# Editing an antibody Fv against YoeB

Target, the putative mRNA interferase YoeB from Bacteroidota: MEVVYKEKALKDLLYWKKSGDLNAQHKISKLVYDIQLHPKTGLGKPEELKYELSGLWSRKIDKKNRLIYEIHKDCIHILSMLGHYSDK

Starting Fv: VH: QVQLQQSGAELAKPGASVNLSCKASGYTFTNYFMHWVKQRPGQGLEWIGYILPALGYTSYNQQFKDKATLTADKSSSTAYMQLSRLTYEDSSVYYCARAPVLTPLFIGPMDVWGTGTTVTVSS VL: DVLMTQIPLSLPVSLGDQASISCRSSQNIDVDIGFTALEWYLQKPGQSPKLLIYKASNRFSGVPDRFSGSGSGTDFTLKISRVEAEDLGVYYCFQNKDDPFTFGSGTKLEIK

Numbering is sequential along each chain. Binder residues are marked heavy or light; all others are the target's.

The site comprised a strand carrying Tyr5 and helical stretches around Leu10 to Lys18 and Gln25 to Ser29. CDR-H2 lay against the first stretch, CDR-L1 met the second, and CDR-H3 spanned both and reached the strand. All structures and binding effects were computed, not measured.

## 1. Light Lys55→Ser

Light Lys55, in CDR-L2, only grazed Tyr33. With serine in its place, affinity was predicted to stay about level. Serine made no lasting contact, suggesting that the lysine had contributed little. The starting design was kept.

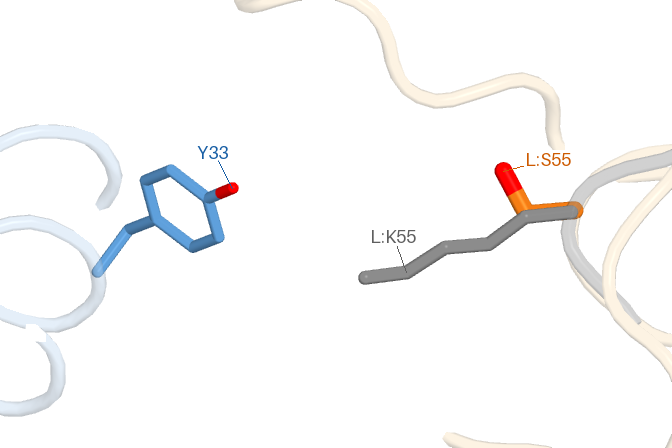
Light Lys55→Ser near Tyr33, with the old side chain gray, the new one orange and target residues blue. The close-ups each come from a single predicted structure, whose polar contacts are dashed; the discussion ignores those that don't recur across predictions.

## 2. Heavy Leu55→Phe, heavy Thr103→His, light Ile33→Leu

Heavy Leu55 (CDR-H2) rested on Leu10, Lys11 and Leu14. Heavy Thr103 (CDR-H3) hydrogen-bonded to Ser29 and touched Val32, while light Ile33 (CDR-L1) met Ser29 and Lys30. As a result of the edits, predicted affinity fell sharply. The mutant could not be placed reliably on the target and was dropped. Crowding by the new rings was possible, but no contacts could confirm it.

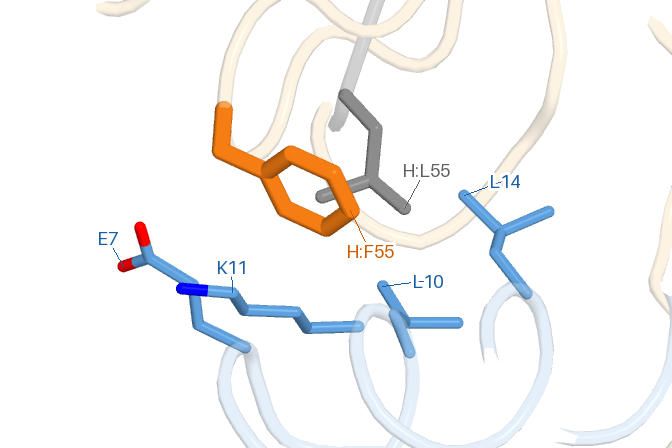
Heavy Leu55→Phe with Glu7, Leu10, Lys11 and Leu14.

## 3. Heavy Leu55→His, heavy Pro104→Asn

Heavy Leu55 covered the Leu10 and Leu14 patch, and heavy Pro104 (CDR-H3) sat against Leu13, Gln25 and Ile28. Modeling suggested that the binder lost much of its affinity. No dependable binding arrangement emerged, and the mutant was discarded. Polar side chains may have suited these largely hydrophobic surfaces poorly.

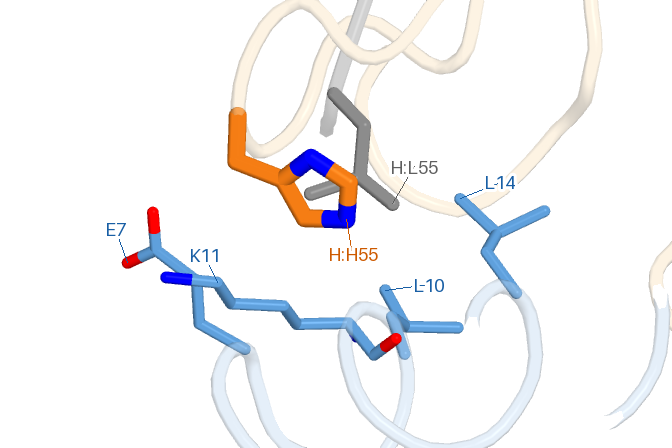
Heavy Leu55→His with Glu7, Leu10, Lys11 and Leu14.

## 4. Heavy Tyr32→Arg, heavy Tyr57→Asp, light Asp32→Asn

Heavy Tyr32 (CDR-H1) brushed Glu2, heavy Tyr57 (CDR-H2) lay on Leu14 and Lys18, and light Asp32 (CDR-L1) touched His26. The combination impaired predicted binding and was set aside. The arginine found no stable partner, although the aspartate formed a salt bridge with Lys18 and the asparagine a hydrogen bond to His26. These polar gains perhaps failed to repay the loss of aromatic surface.

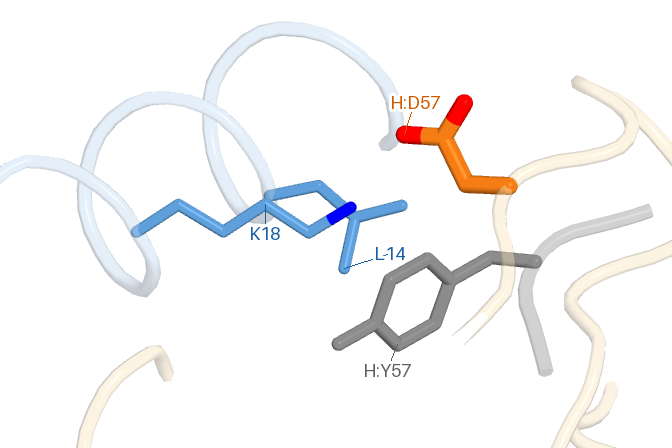
Heavy Tyr57→Asp with Leu14 and Lys18.

## 5. Heavy Leu102→Ile

Heavy Leu102, in CDR-H3, made a backbone hydrogen bond to Tyr5. The edit left predicted binding essentially unchanged and was not retained. Isoleucine kept that bond, as expected of a backbone interaction, and added packing against Tyr33 without evident benefit.

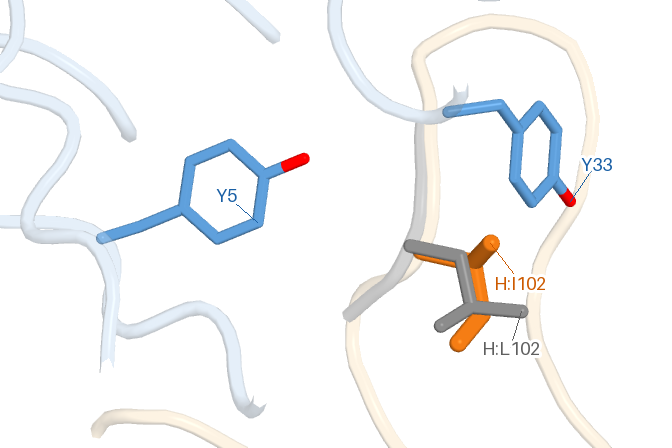
Heavy Leu102→Ile with Tyr5 and Tyr33.

## 6. Heavy Val101→Tyr, heavy Pro104→Leu, heavy Leu105→Ile

In CDR-H3, heavy Val101 touched Tyr5 and Leu10; heavy Pro104 met Leu13, Gln25 and Ile28; and heavy Leu105 lay on Gln25 and His26. With these edits, affinity was expected to decrease, so none was kept.

The tyrosine retained valine's partners, the new leucine additionally reached Tyr5, Ser29 and Met81, and the isoleucine moved to Ser29. However, heavy Leu102 lost its bond to Tyr5, and heavy Tyr57 left Lys18. The added bulk may have displaced neighboring residues.

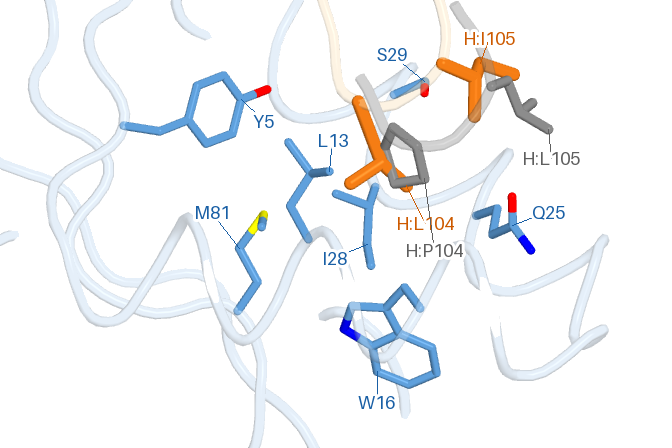
Heavy Pro104→Leu and heavy Leu105→Ile amid residues including Tyr5, Leu13, Gln25, Ile28 and Ser29.

## 7. Heavy Val101→Leu, light Asp32→Phe

Heavy Val101 contacted Tyr5 and Leu10, and light Asp32 contacted His26. As a result of the edits, computed affinity decreased, and the mutant was dropped. Leucine traded Leu10 for Leu13, and phenylalanine covered Gln25 and His26. Heavy Pro104 exchanged Gln25 for Ser29, which light Ile33 lost. The larger side chains seemed to rearrange the packing without improving it.

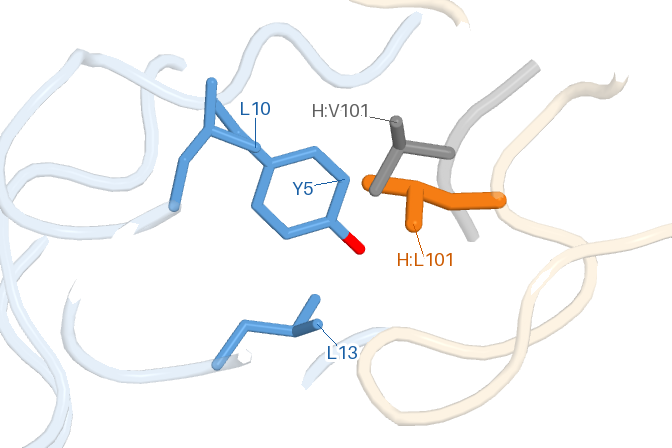
Heavy Val101→Leu with Tyr5, Leu10 and Leu13.

## 8. Heavy Thr103→Ala, heavy Pro104→Leu, light Phe35→Leu

Heavy Thr103 hydrogen-bonded to Ser29 and touched Val32, while heavy Pro104 met Leu13, Gln25 and Ile28. Light Phe35 (CDR-L1) had no regular target partner. Modeling suggested that the binder gained affinity, and this became the best design so far.

The Fv shifted, setting heavy Ala103 against Ile28 and Ser29 and heavy Leu104 against Gln25 and His26. Light Leu35 stayed unengaged. Heavy Asn31 gained Val4 and Tyr5, and heavy Phe106 gained Leu13. In exchange, heavy Leu55 left Leu14, heavy Tyr57 left Lys18, and heavy Leu102 lost its Tyr5 bond. A smaller side chain and release of the proline constraint may have let the loop settle better.

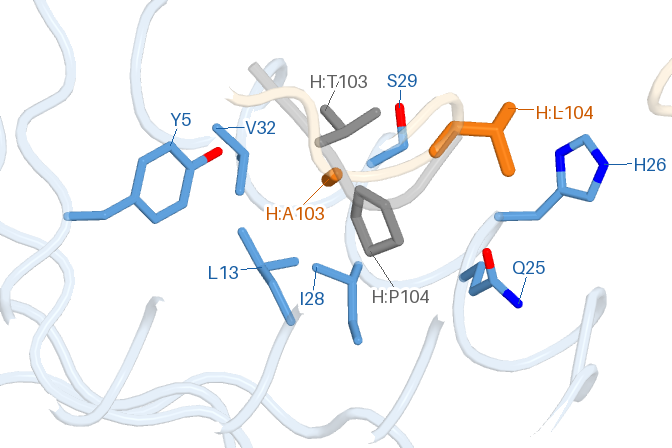
Heavy Thr103→Ala and heavy Pro104→Leu amid residues including Gln25, His26, Ile28 and Ser29.

## 9. Heavy Leu55→Trp, heavy Tyr57→Met, heavy Leu104→Ser

Heavy Leu55 now touched Glu7, Leu10 and Lys11, heavy Tyr57 touched Leu14, and heavy Leu104 covered Gln25 and His26. The set impaired predicted binding and was discarded. Tryptophan and methionine kept most of the old partners, but serine only skimmed Ser29, and heavy Ala103 slid from Ile28 to Val32. Lost leucine packing was a plausible cause, though not an isolated one.

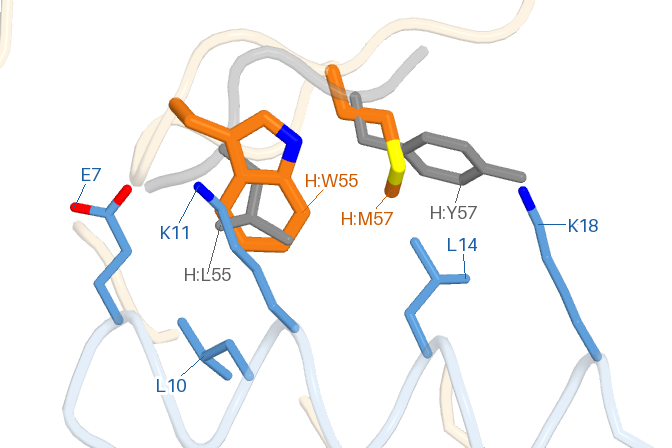
Heavy Leu55→Trp and heavy Tyr57→Met with Glu7, Leu10, Lys11, Leu14 and Lys18.

## 10. Heavy Leu105→Pro

Heavy Leu105 by now made only glancing contact with Lys17. The edit helped predicted binding and was carried forward. Proline had no persistent target contact, so contacts did not explain the gain. Its ring may have steadied CDR-H3 in the bound shape.

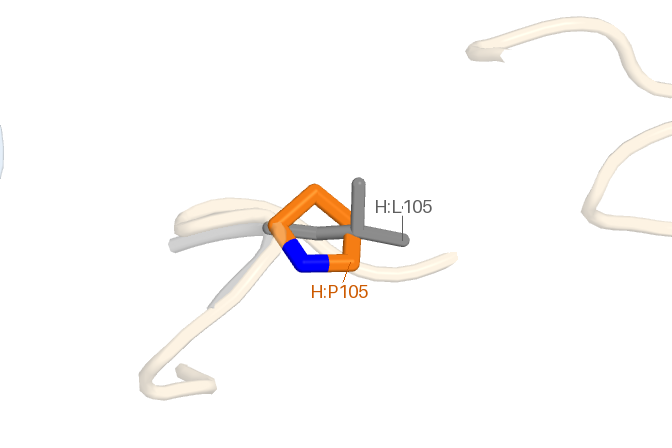
Heavy Leu105→Pro, with no target residue near enough to draw.

## 11. Light Asp32→Asn

Light Asp32 lay against Leu22 and His26, hydrogen-bonding to the latter. With asparagine there, affinity was expected to hold roughly steady, and the edit was not kept. Asparagine scarcely reached His26, which suggested that the old contacts were dispensable.

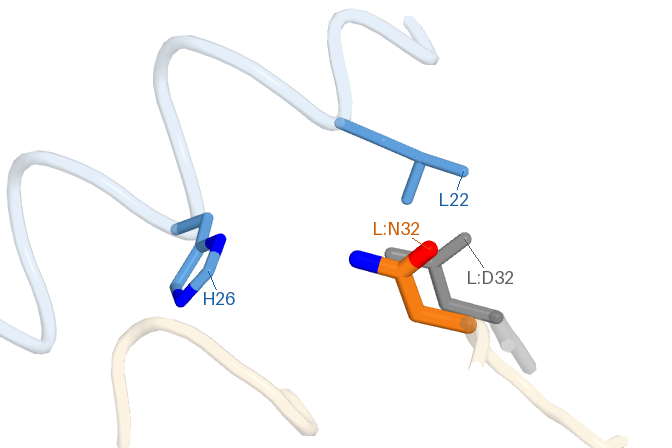
Light Asp32→Asn with Leu22 and His26.

## 12. Heavy Ala103→Thr, heavy Leu104→Pro

Heavy Ala103 sat on Ile28 and Ser29, and heavy Leu104 on Gln25 and His26. As a result of restoring both starting residues, predicted affinity dropped steeply, and the mutant was rejected. Threonine regained Val32 and the Ser29 hydrogen bond. Proline met Leu13 and Gln25, while heavy Phe106 lost Leu13 and Leu14. The original pair appeared to keep that ring off its hydrophobic patch.

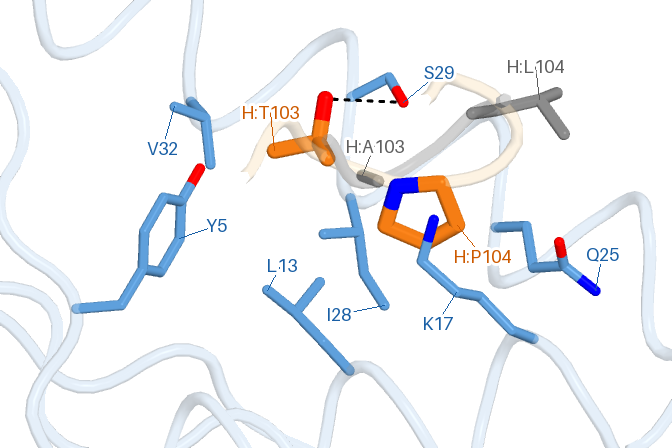
Heavy Ala103→Thr and heavy Leu104→Pro amid residues including Leu13, Gln25, Ile28, Ser29 and Val32.

## 13. Heavy Ala103→Thr

Heavy Ala103, against Ile28 and Ser29, was this time changed alone. Modeling suggested that the binder lost affinity, so alanine stayed. Threonine kept both partners and added Val32 and a hydrogen bond to Ser29, so lost contacts were no explanation. Its branched, polar side chain may have been costly to bury. The loss was smaller than in mutant 12, implying that heavy Leu104 mattered too.

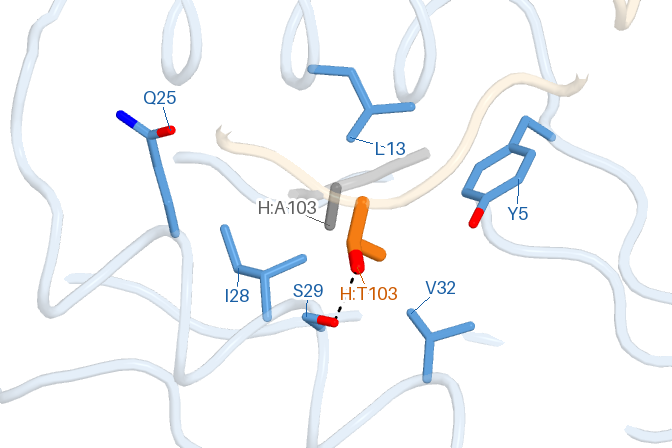
Heavy Ala103→Thr amid residues including Ile28, Ser29 and Val32.

## 14. Heavy Val101→Ile

Heavy Val101 rested on Leu10. The edit, which added just one carbon, impaired predicted binding and was dropped. Isoleucine reached Tyr5 as well, but heavy Asn31 lost its packing there. Space seemed limited, consistent with the larger residues tried at this position in mutants 6 and 7.

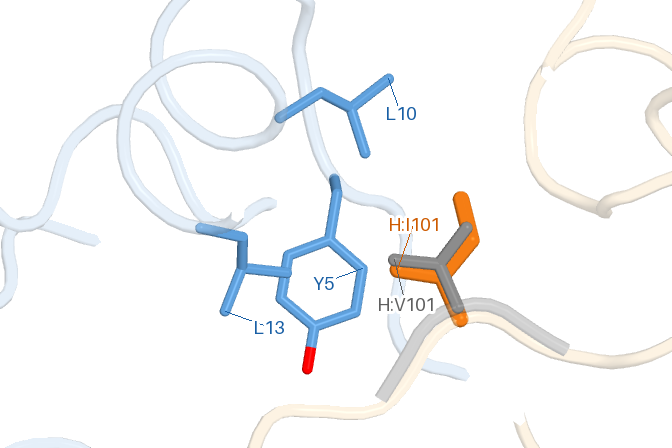
Heavy Val101→Ile with Tyr5, Leu10 and Leu13.

## 15. Heavy Ala54→Gly, heavy Ala99→Ser

Heavy Ala54 (CDR-H2) grazed Glu7 and Leu10, while heavy Ala99 (CDR-H3) had no consistent target contact. Together the edits helped predicted binding, giving a new best design so far. Neither new residue engaged the target further. Heavy Val101 moved from Leu10 to Leu13, and heavy Asn31 left Val4. An indirect change in loop shape was plausible, but neither edit could be credited alone.

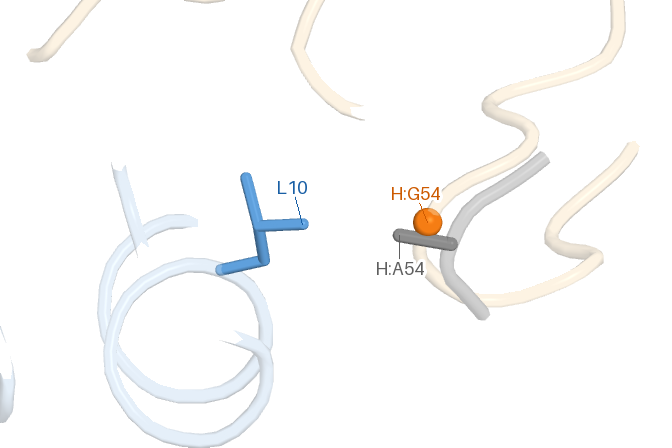
Heavy Ala54→Gly with Leu10.

## 16. Heavy Phe106→Trp

Heavy Phe106, in CDR-H3, lay across Leu13, Leu14 and Lys17. With tryptophan there, affinity was predicted to decrease, so phenylalanine stayed. Tryptophan left the leucines for Lys17 and Lys18, making a backbone hydrogen bond to Lys17. Heavy Tyr57 gained a hydrogen bond to Lys18, but heavy Ala103 lost Ile28 and Ser29. The larger ring probably fitted the patch poorly and unseated the loop.

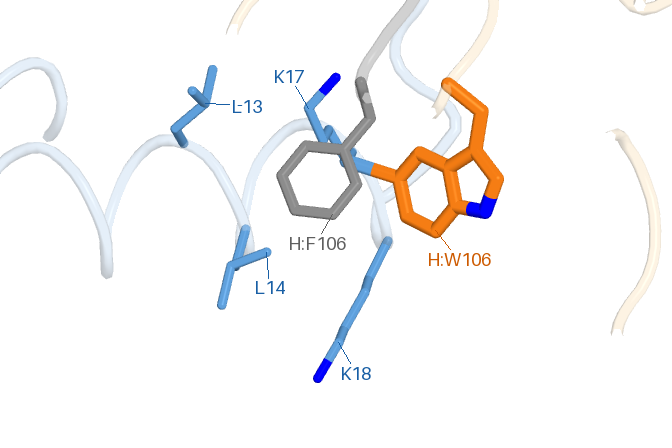
Heavy Phe106→Trp with Leu13, Leu14, Lys17 and Lys18.

## Final design

Mutant 15 was the overall best, predicted to bind far better than the start. It carried heavy Ala54→Gly, Ala99→Ser, Thr103→Ala, Pro104→Leu and Leu105→Pro, plus light Phe35→Leu.

Final Fv: VH: QVQLQQSGAELAKPGASVNLSCKASGYTFTNYFMHWVKQRPGQGLEWIGYILPGLGYTSYNQQFKDKATLTADKSSSTAYMQLSRLTYEDSSVYYCARSPVLALPFIGPMDVWGTGTTVTVSS VL: DVLMTQIPLSLPVSLGDQASISCRSSQNIDVDIGLTALEWYLQKPGQSPKLLIYKASNRFSGVPDRFSGSGSGTDFTLKISRVEAEDLGVYYCFQNKDDPFTFGSGTKLEIK

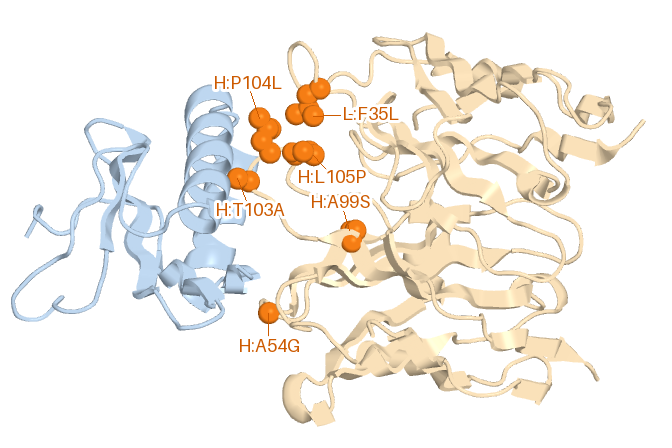
The final complex, with the target pale blue, the binder pale orange and side chains that differ from the start as orange spheres.

## What the predictions favored

The heavy chain carried the confidently modeled interface. In CDR-H3, the predictions favored compact heavy Val101 on Leu13, small heavy Ala103 against Ile28 and Ser29, aliphatic heavy Leu104 over Gln25 and His26, and the single ring of heavy Phe106 across Leu13, Leu14 and Lys17. Proline was preferred at heavy 105, possibly for loop shape.

Alongside, heavy Leu55 supplied hydrophobic packing on Leu10 and Lys11, and heavy Tyr57 on Leu14. At the strand, polar heavy Thr28 hydrogen-bonded to Glu2, and heavy Asn31 to the Tyr5 backbone.

The predictions disfavored extra bulk at heavy 101, 103 and 106, and a return to proline at heavy 104. Polar residues at heavy 104 and replacements at heavy 55 or 57 also fared poorly, though they were tried only alongside other edits. Overall, well-fitted nonpolar side chains on the helices were favored over added hydrogen bonds or salt bridges.